# Fitting a nanobody to the helices of an OmpH family protein

The chemical problem at this site is that greasy and charged side chains sit next to each other. The target, a bacterial OmpH family outer membrane protein, presents a mostly helical surface with leucine, methionine and phenylalanine among arginine, lysine and glutamate. A binder has to cover the nonpolar groups without leaving buried charges unpaired. All structures and binding effects here are computed estimates, untested at the bench.

Target sequence: MWLQSNAIPATVSPVFMKKSLSILFALTLAAPIAAFAQGTAKIGTVDMQRAFKEYNKTKEAEVKINDAKNAAKKEYDDRAEAYKRALDEINNLNKQLESPALSADKKTGMAKERDDKIANIKSMEREISDFRQTRERQLQEQLMRMREGIVKEITDVVMEKVKAKSLDFVLDKSGISINGVPVVLYAPDNIDFTNEIIDTLNKPGRATASTASNKKTAASASTTPAARAKP

Starting nanobody: QVQLQESGGGLVQPGGSLRLSCAASGRISSDALASWFRQAPGKEREFVAVALLGSSLSFYADSVQGRFTVSRDDAKNTVYLQMNSLKPEDTAVYYCAIKEGYGSSGDYDYWGQGTQVTVSS

This is the structural model for those sequences.
Amino acid sequence: MWLQSNAIPATVSPVFMKKSLSILFALTLAAPIAAFAQGTAKIGTVDMQRAFKEYNKTKEAEVKINDAKNAAKKEYDDRAEAYKRALDEINNLNKQLESPALSADKKTGMAKERDDKIANIKSMEREISDFRQTRERQLQEQLMRMREGIVKEITDVVMEKVKAKSLDFVLDKSGISINGVPVVLYAPDNIDFTNEIIDTLNKPGRATASTASNKKTAASASTTPAARAKP
Amino acid sequence: QVQLQESGGGLVQPGGSLRLSCAASGRISSDALASWFRQAPGKEREFVAVALLGSSLSFYADSVQGRFTVSRDDAKNTVYLQMNSLKPEDTAVYYCAIKEGYGSSGDYDYWGQGTQVTVSS
Repeated sequence: MWLQSNAIPATVSPVFMKKSLSILFALTLAAPIAAFAQGTAKIGTVDMQRAFKEYNKTKEAEVKINDAKNAAKKEYDDRAEAYKRALDEINNLNKQLESPALSADKKTGMAKERDDKIANIKSMEREISDFRQTRERQLQEQLMRMREGIVKEITDVVMEKVKAKSLDFVLDKSGISINGVPVVLYAPDNIDFTNEIIDTLNKPGRATASTASNKKTAASASTTPAARAKP
Repeated sequence: QVQLQESGGGLVQPGGSLRLSCAASGRISSDALASWFRQAPGKEREFVAVALLGSSLSFYADSVQGRFTVSRDDAKNTVYLQMNSLKPEDTAVYYCAIKEGYGSSGDYDYWGQGTQVTVSS
């Protein structure tokens, strides 16, 4: 009807309407594309393995675990030596019991002492085994707690720096892919903040105003009484 | 899932040496725990050694202290157990295990299939 007779077919025709809609769609698409063009990602890198290794608490944990290990070894060695002495005493009693000069009363008393020591050997063996198991479990649990705490502290500092630097991504440079190659194949050195993480982790951290004022030195502190220790 | 494969087991005379390898098929966290366990016939599985990856921390069961050494190839995700001065009581199936999860439980996330070590004349 009106569509066939005049400008309505020309103004409403599918071709003309398509051209007008295409212009509107192009303008709409330009706005989303402009938003993408402003979204430049800010990326940083951290060597998490190096941070873990160089953190003072990791070194302190190494010392604590080694001290605990050495104390356990000493206690184990003391138990093993007592067991060896008990065996030697049994052997010595057996040799003395072979003497033809022993009175019947002495022989009976020494045989009882030997038999009591033999009965105790099984208890000593069990105590040594129980000590080993308990100590091993305690050391493993201690290591697991220390590992968890250290990783959390490192991660917390990384997240603080993410906020301070307004980073969008942080990649771990120490990551190794399933094929045995670094996950981060390349990153420029200027986006790496590993040294900053380590420096933050290793600061005293909570210096106070009184601590700062006490650092004004009026004394030379080169003198030590270490030579006082007895050789 | 990470798969662990031990290798390097075998028959050895008393006083001999072996080196066990634990190769992982996948990514392992840079702070994971890597452990060795062993199980002799008719006995419970027992701890041998642990290393904290990303540090120099390692320690050993008293029965192997001074004879066994854990080492790592950080680039290859491979843990080694060097076993020296082997004794008949070291005869066992040796397992490696990896813990990536946190917590103080003794649970490990991945276990190998084991490798047989036999110390006999």

Numbering runs sequentially along each chain, without an antibody scheme. Every change is on the nanobody, and each candidate is compared with the baseline, meaning the best design so far.

## CDR1 and CDR2 around the target's F52

L53V is a large predicted loss for binding. This CDR2 leucine only grazes the target's F52, yet with valine the complex has no reliable modeled arrangement. So slight a contact doesn't explain the drop, though a β-branched residue might disturb the loop's shape.

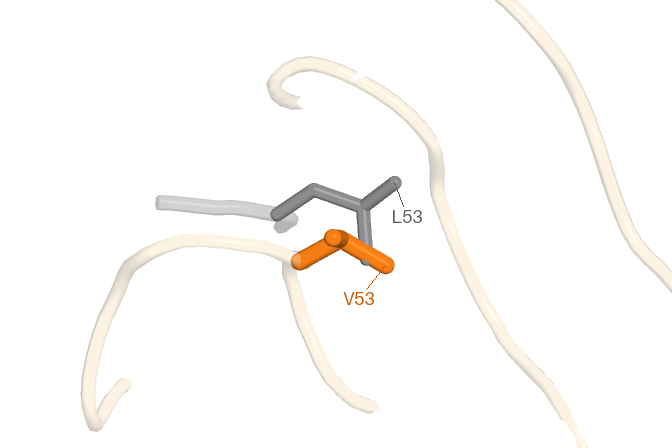
L53V, with no target residue near enough to draw; close-ups show the old side chain in gray, the new one in orange and target residues in blue. These views use one predicted model apiece and draw its polar contacts as dashes; the discussion ignores those that don't recur across predictions.

For the D31Y/A32Y/S56Y variant, we'd expect binding to be much weaker than the baseline's. D31 lies against the target's F52 and V151 and holds R147 through a salt bridge and a backbone hydrogen bond. A32 brushes R147, and S56 hydrogen-bonds to the target's E62. The variant has no convincing pose. Three large rings may crowd the interface, but we can't blame any one of them.

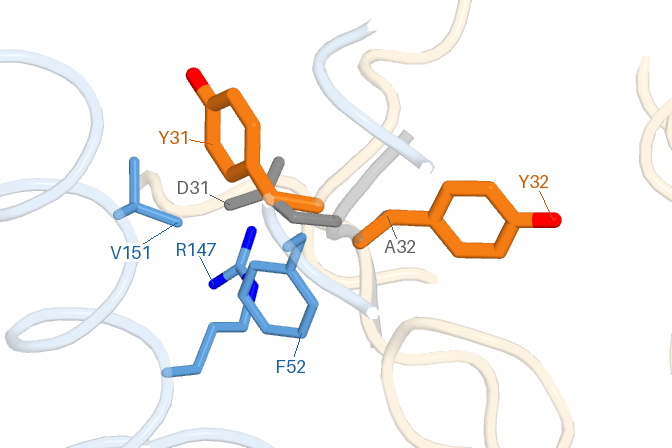
D31Y and A32Y laid onto the earlier pose, with target F52, R147 and V151.

## CDR3 along the target's R147 helix

Y102Q is predicted to weaken binding sharply. The CDR3 tyrosine rests on the target's R147, E148 and V151, whereas the glutamine variant finds no dependable placement. Glutamine keeps some polarity, but it probably can't replace a broad ring lying across those side chains.

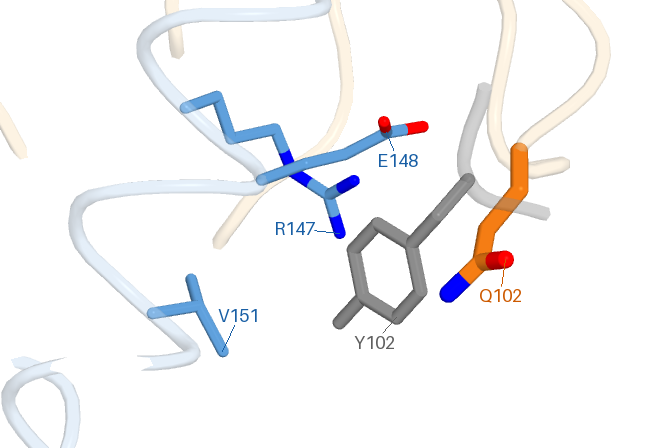
Y102Q beside target R147, E148 and V151.

K99W on the target: probable improvement. Lysine at this CDR3 position packs against the target's M144, while tryptophan reaches M144, R147 and E148. The indole plausibly suits both methionine and the aliphatic stretches of the charged residues. There is a trade, since the binder's G101 loses its backbone hydrogen bond to R147 and Y102 comes off R147 and E148. W99 joins the baseline.

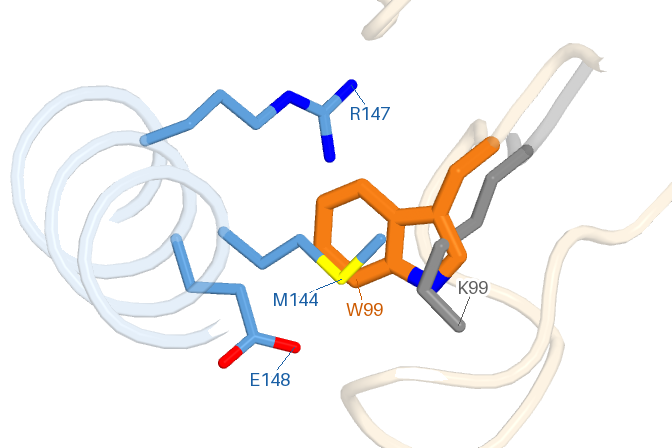
K99W with target M144, R147 and E148.

## The rim of CDR1 and CDR2

As a result of L53R, a great deal of predicted affinity is lost. The leucine's light touch on the target's F52 gives way to a complex that can't be modeled with confidence. Both a smaller nonpolar residue and a longer charged one fare badly here, which suggests that leucine's particular shape matters, perhaps to CDR2 itself.

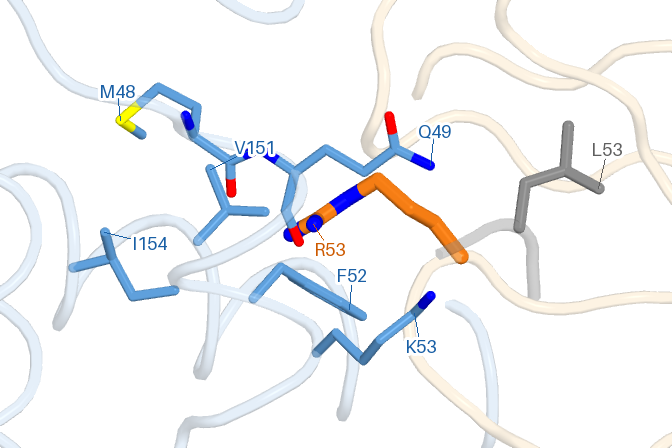
L53R laid onto the earlier pose, among target residues including Q49, F52, K53 and V151.

Here's the takeaway for G26L/G54L/F59Q: modeled binding deteriorates badly. In the baseline, G26 just reaches the target's I178, G54 skims its F52 and K53, and F59 lies against its K69, L139 and Q140. No trustworthy pose remains. Replacing glycines can strain loops, and losing the phenyl ring removes nonpolar cover, so either could contribute.

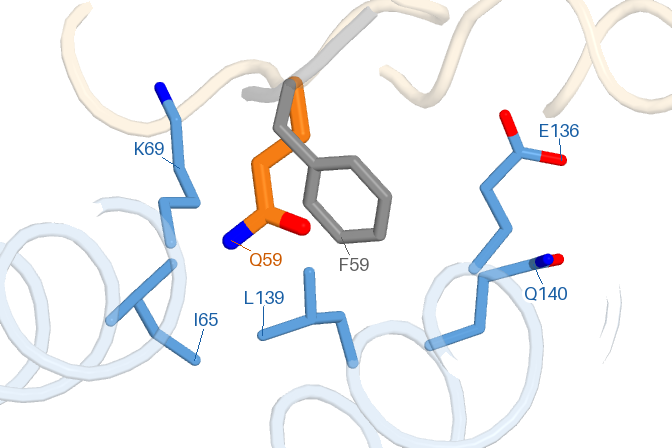
F59Q laid onto the earlier pose, with target I65, K69, E136, L139 and Q140.

## Contacts with the target's Q140, R147 and E62

Y108H is a heavy loss for predicted binding. This CDR3 tyrosine hydrogen-bonds to the target's Q140 and packs against M144. Histidine keeps no consistent contact, and the binder's W99 also loses touch with E148. The shorter ring probably can't span the same distance.

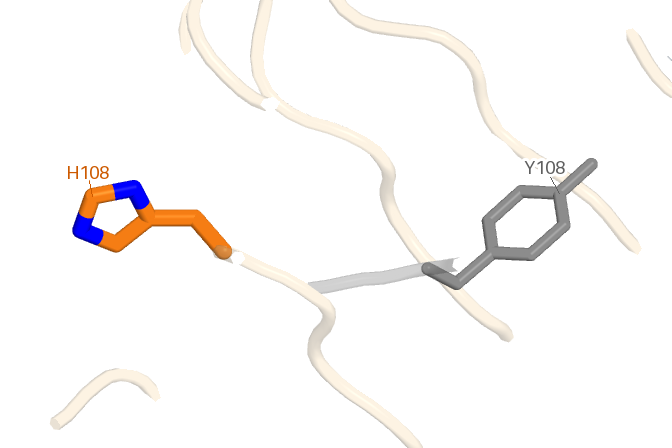
Y108H, with the old binder laid onto the new pose and no target residue near enough to draw.

For the S29D variant, we'd expect binding on par with the baseline's. In CDR1, serine's hydrogen bond to the target's R147 becomes a salt bridge. That arginine already pairs with the binder's D31, so a second carboxylate may only just repay the cost of shedding its water. S29 stays.

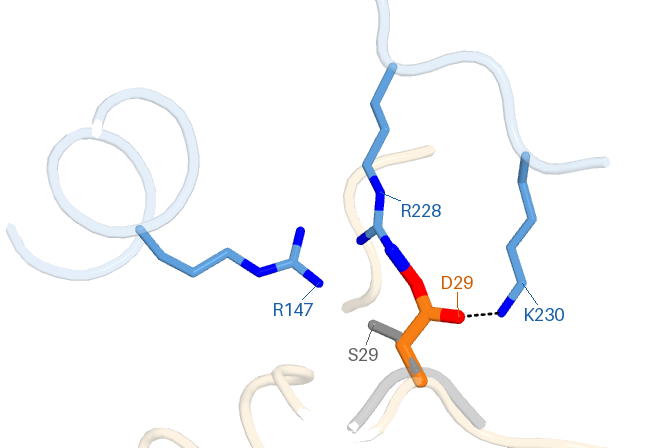
S29D with target R147, R228 and K230.

L57I improves binding in the prediction. Both isomers pack against the target's A61, E62 and L143, so the contacts alone don't account for the gain. Isoleucine may fit the space between the helices more snugly or steady CDR2. I57 is carried forward alongside W99.

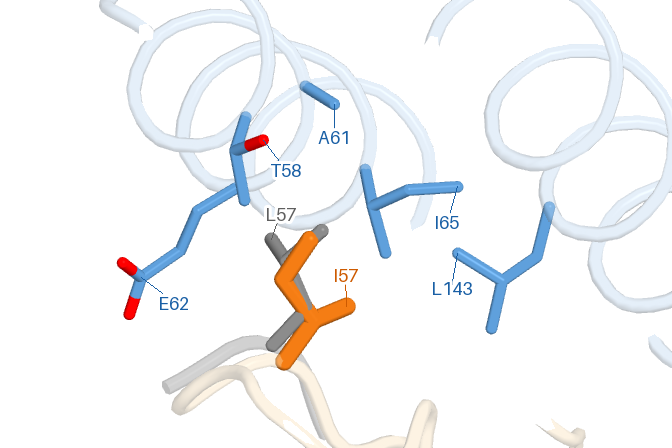
L57I with target T58, A61, E62, I65 and L143.

## The outer parts of CDR3 and CDR1

S105W on the target: probable impairment, and a severe one. The CDR3 serine makes only glancing contact with the target's E141, and the tryptophan variant has no credible pose. A bulky indole may be hard to accommodate at this charged edge.

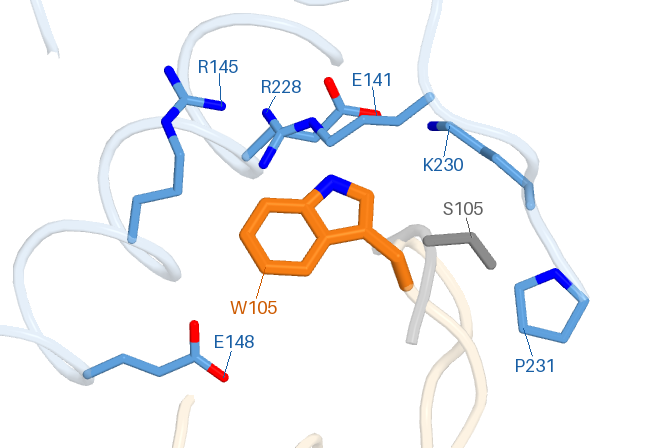
S105W laid onto the earlier pose, near target residues including E141, R145 and E148.

As a result of R27T/S29I/G106S, computed affinity falls steeply. R27 packs on the target's I176 and hydrogen-bonds to its backbone, while S29 and G106 sit lightly against R147 and M144, respectively. Neither T27 nor I29 keeps a stable contact, although S106 meets the target's E141.

Elsewhere, the binder's I28, F59 and N77 gain contacts with G175, L143 and I176, respectively, but its L33 leaves R147 and its L52 leaves L143. This looks like central packing traded mostly for peripheral contacts, with no single change identifiable as the cause.

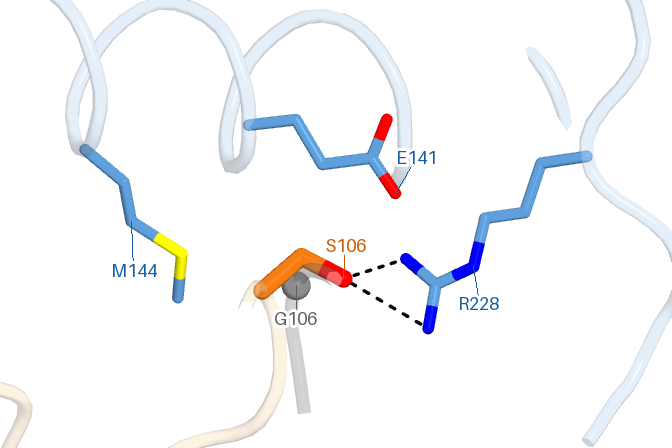
G106S with target E141, M144 and R228.

Here's the takeaway for D31S: predicted binding holds steady. Serine keeps the packing on the target's F52 and the backbone hydrogen bond to R147. An ordinary hydrogen bond replaces the salt bridge, and the binder's S29 also bonds to R147 in this model. Neutral partners appear to serve the arginine about equally well. The baseline keeps D31.

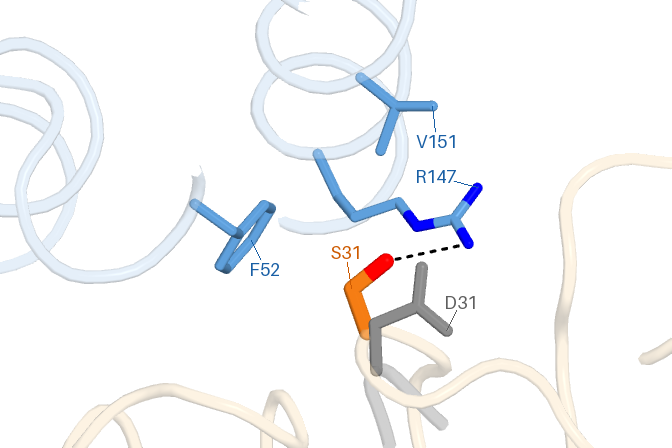
D31S with target F52, R147 and V151.

R27V has essentially no effect on modeled binding. Arginine's packing and hydrogen bond at the target's I176 give way to faint contacts with I176, S177 and I178. That loop seems to contribute little through this position, and R27 is retained.

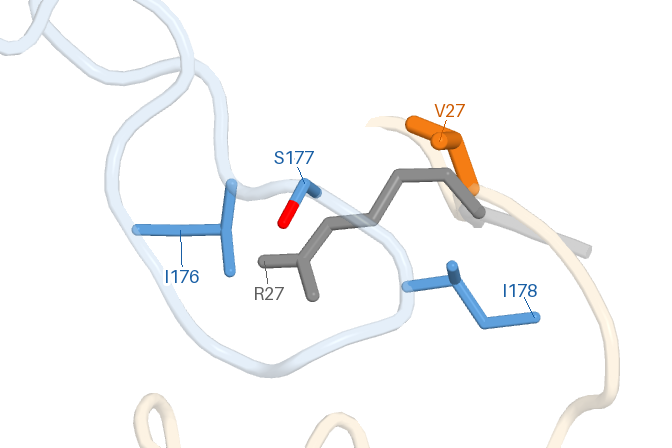
R27V beside target I176, S177 and I178.

## Polar positions across the interface

S30R/S35R/S104R on the target: probable impairment, by a wide margin. S30 rests against the target's Q49, S35 is only just in reach of Q140, and S104 has no persistent contact. With the arginines, no reliable complex emerges. Bulk or added positive charge near the target's basic residues could be responsible, but the three changes aren't tested separately.

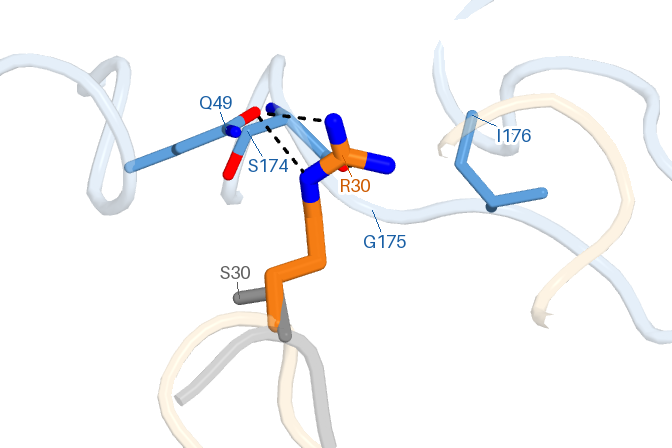
S30R with target Q49, S174, G175 and I176.

As a result of D31N/S56D/E100Q, predicted affinity is gained. N31 keeps the contact with the target's F52 and the backbone bond to R147, and swaps the salt bridge for a hydrogen bond. Q100 preserves its own backbone bond to R147. In CDR2, D56 gives up serine's hydrogen bond to the target's E62 for a salt bridge with its K53, though it also sits close to E62's like charge.

The new ion pair could help, as could having two fewer acids to desolvate near the interface. Credit belongs to the set, and all three are kept.

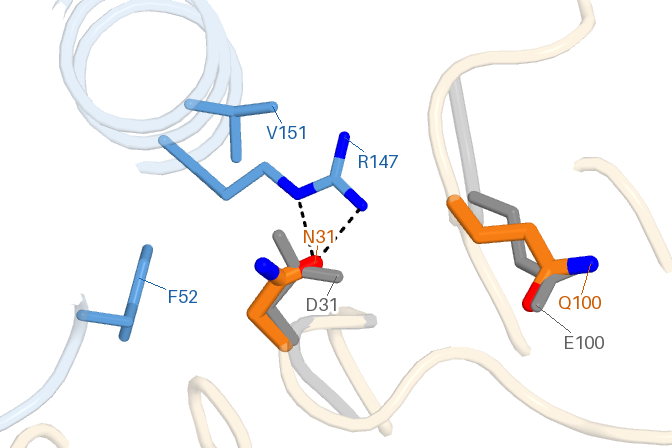
D31N and E100Q with target F52, R147 and V151.

## What this target wants from a binder

The best design overall carries D31N/S56D/L57I/K99W/E100Q. It has a confidently modeled interface and is predicted to bind far better than the starting nanobody.

Final nanobody: QVQLQESGGGLVQPGGSLRLSCAASGRISSNALASWFRQAPGKEREFVAVALLGSDISFYADSVQGRFTVSRDDAKNTVYLQMNSLKPEDTAVYYCAIWQGYGSSGDYDYWGQGTQVTVSS

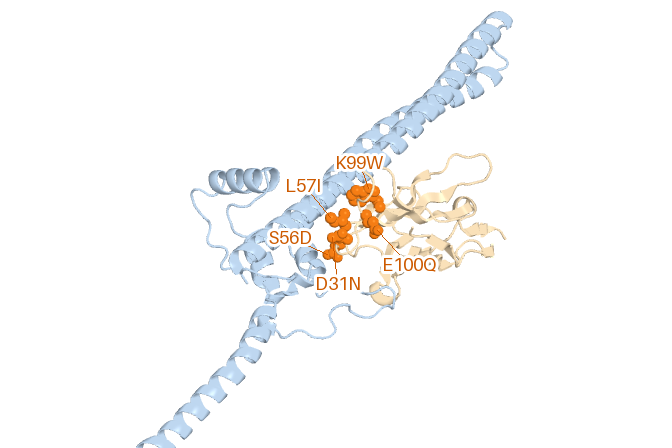
The final complex, with the target in pale blue, the binder in pale orange and the side chains that differ from the start as orange spheres.

The predictions favor nonpolar cover over the target's F52, I65, L139, L143 and M144. The binder supplies it with L33, V50, L52, I57 and F59, while framework F47 lies against the target's E136 and Q140. In CDR3, the models prefer tryptophan at 99 and a tyrosine at 108 that reaches both Q140 and M144. Y102 matters in the starting design, though it is no longer a main contact in the final one.

The target's R147 is the polar hub, engaged by the binder's S29, N31 and Q100. Small polar residues suit positions 29 and 31, and a salt bridge appears optional. An aspartate at 56 can pair with the target's K53, although its benefit is only seen in combination.

The models argue against replacing the binder's L53 with valine or arginine, shrinking Y108 to histidine, putting tryptophan at 105, or adding several bulky residues at once. Position 27 tolerates valine, but a residue that hardly contacts the target is not automatically free to change.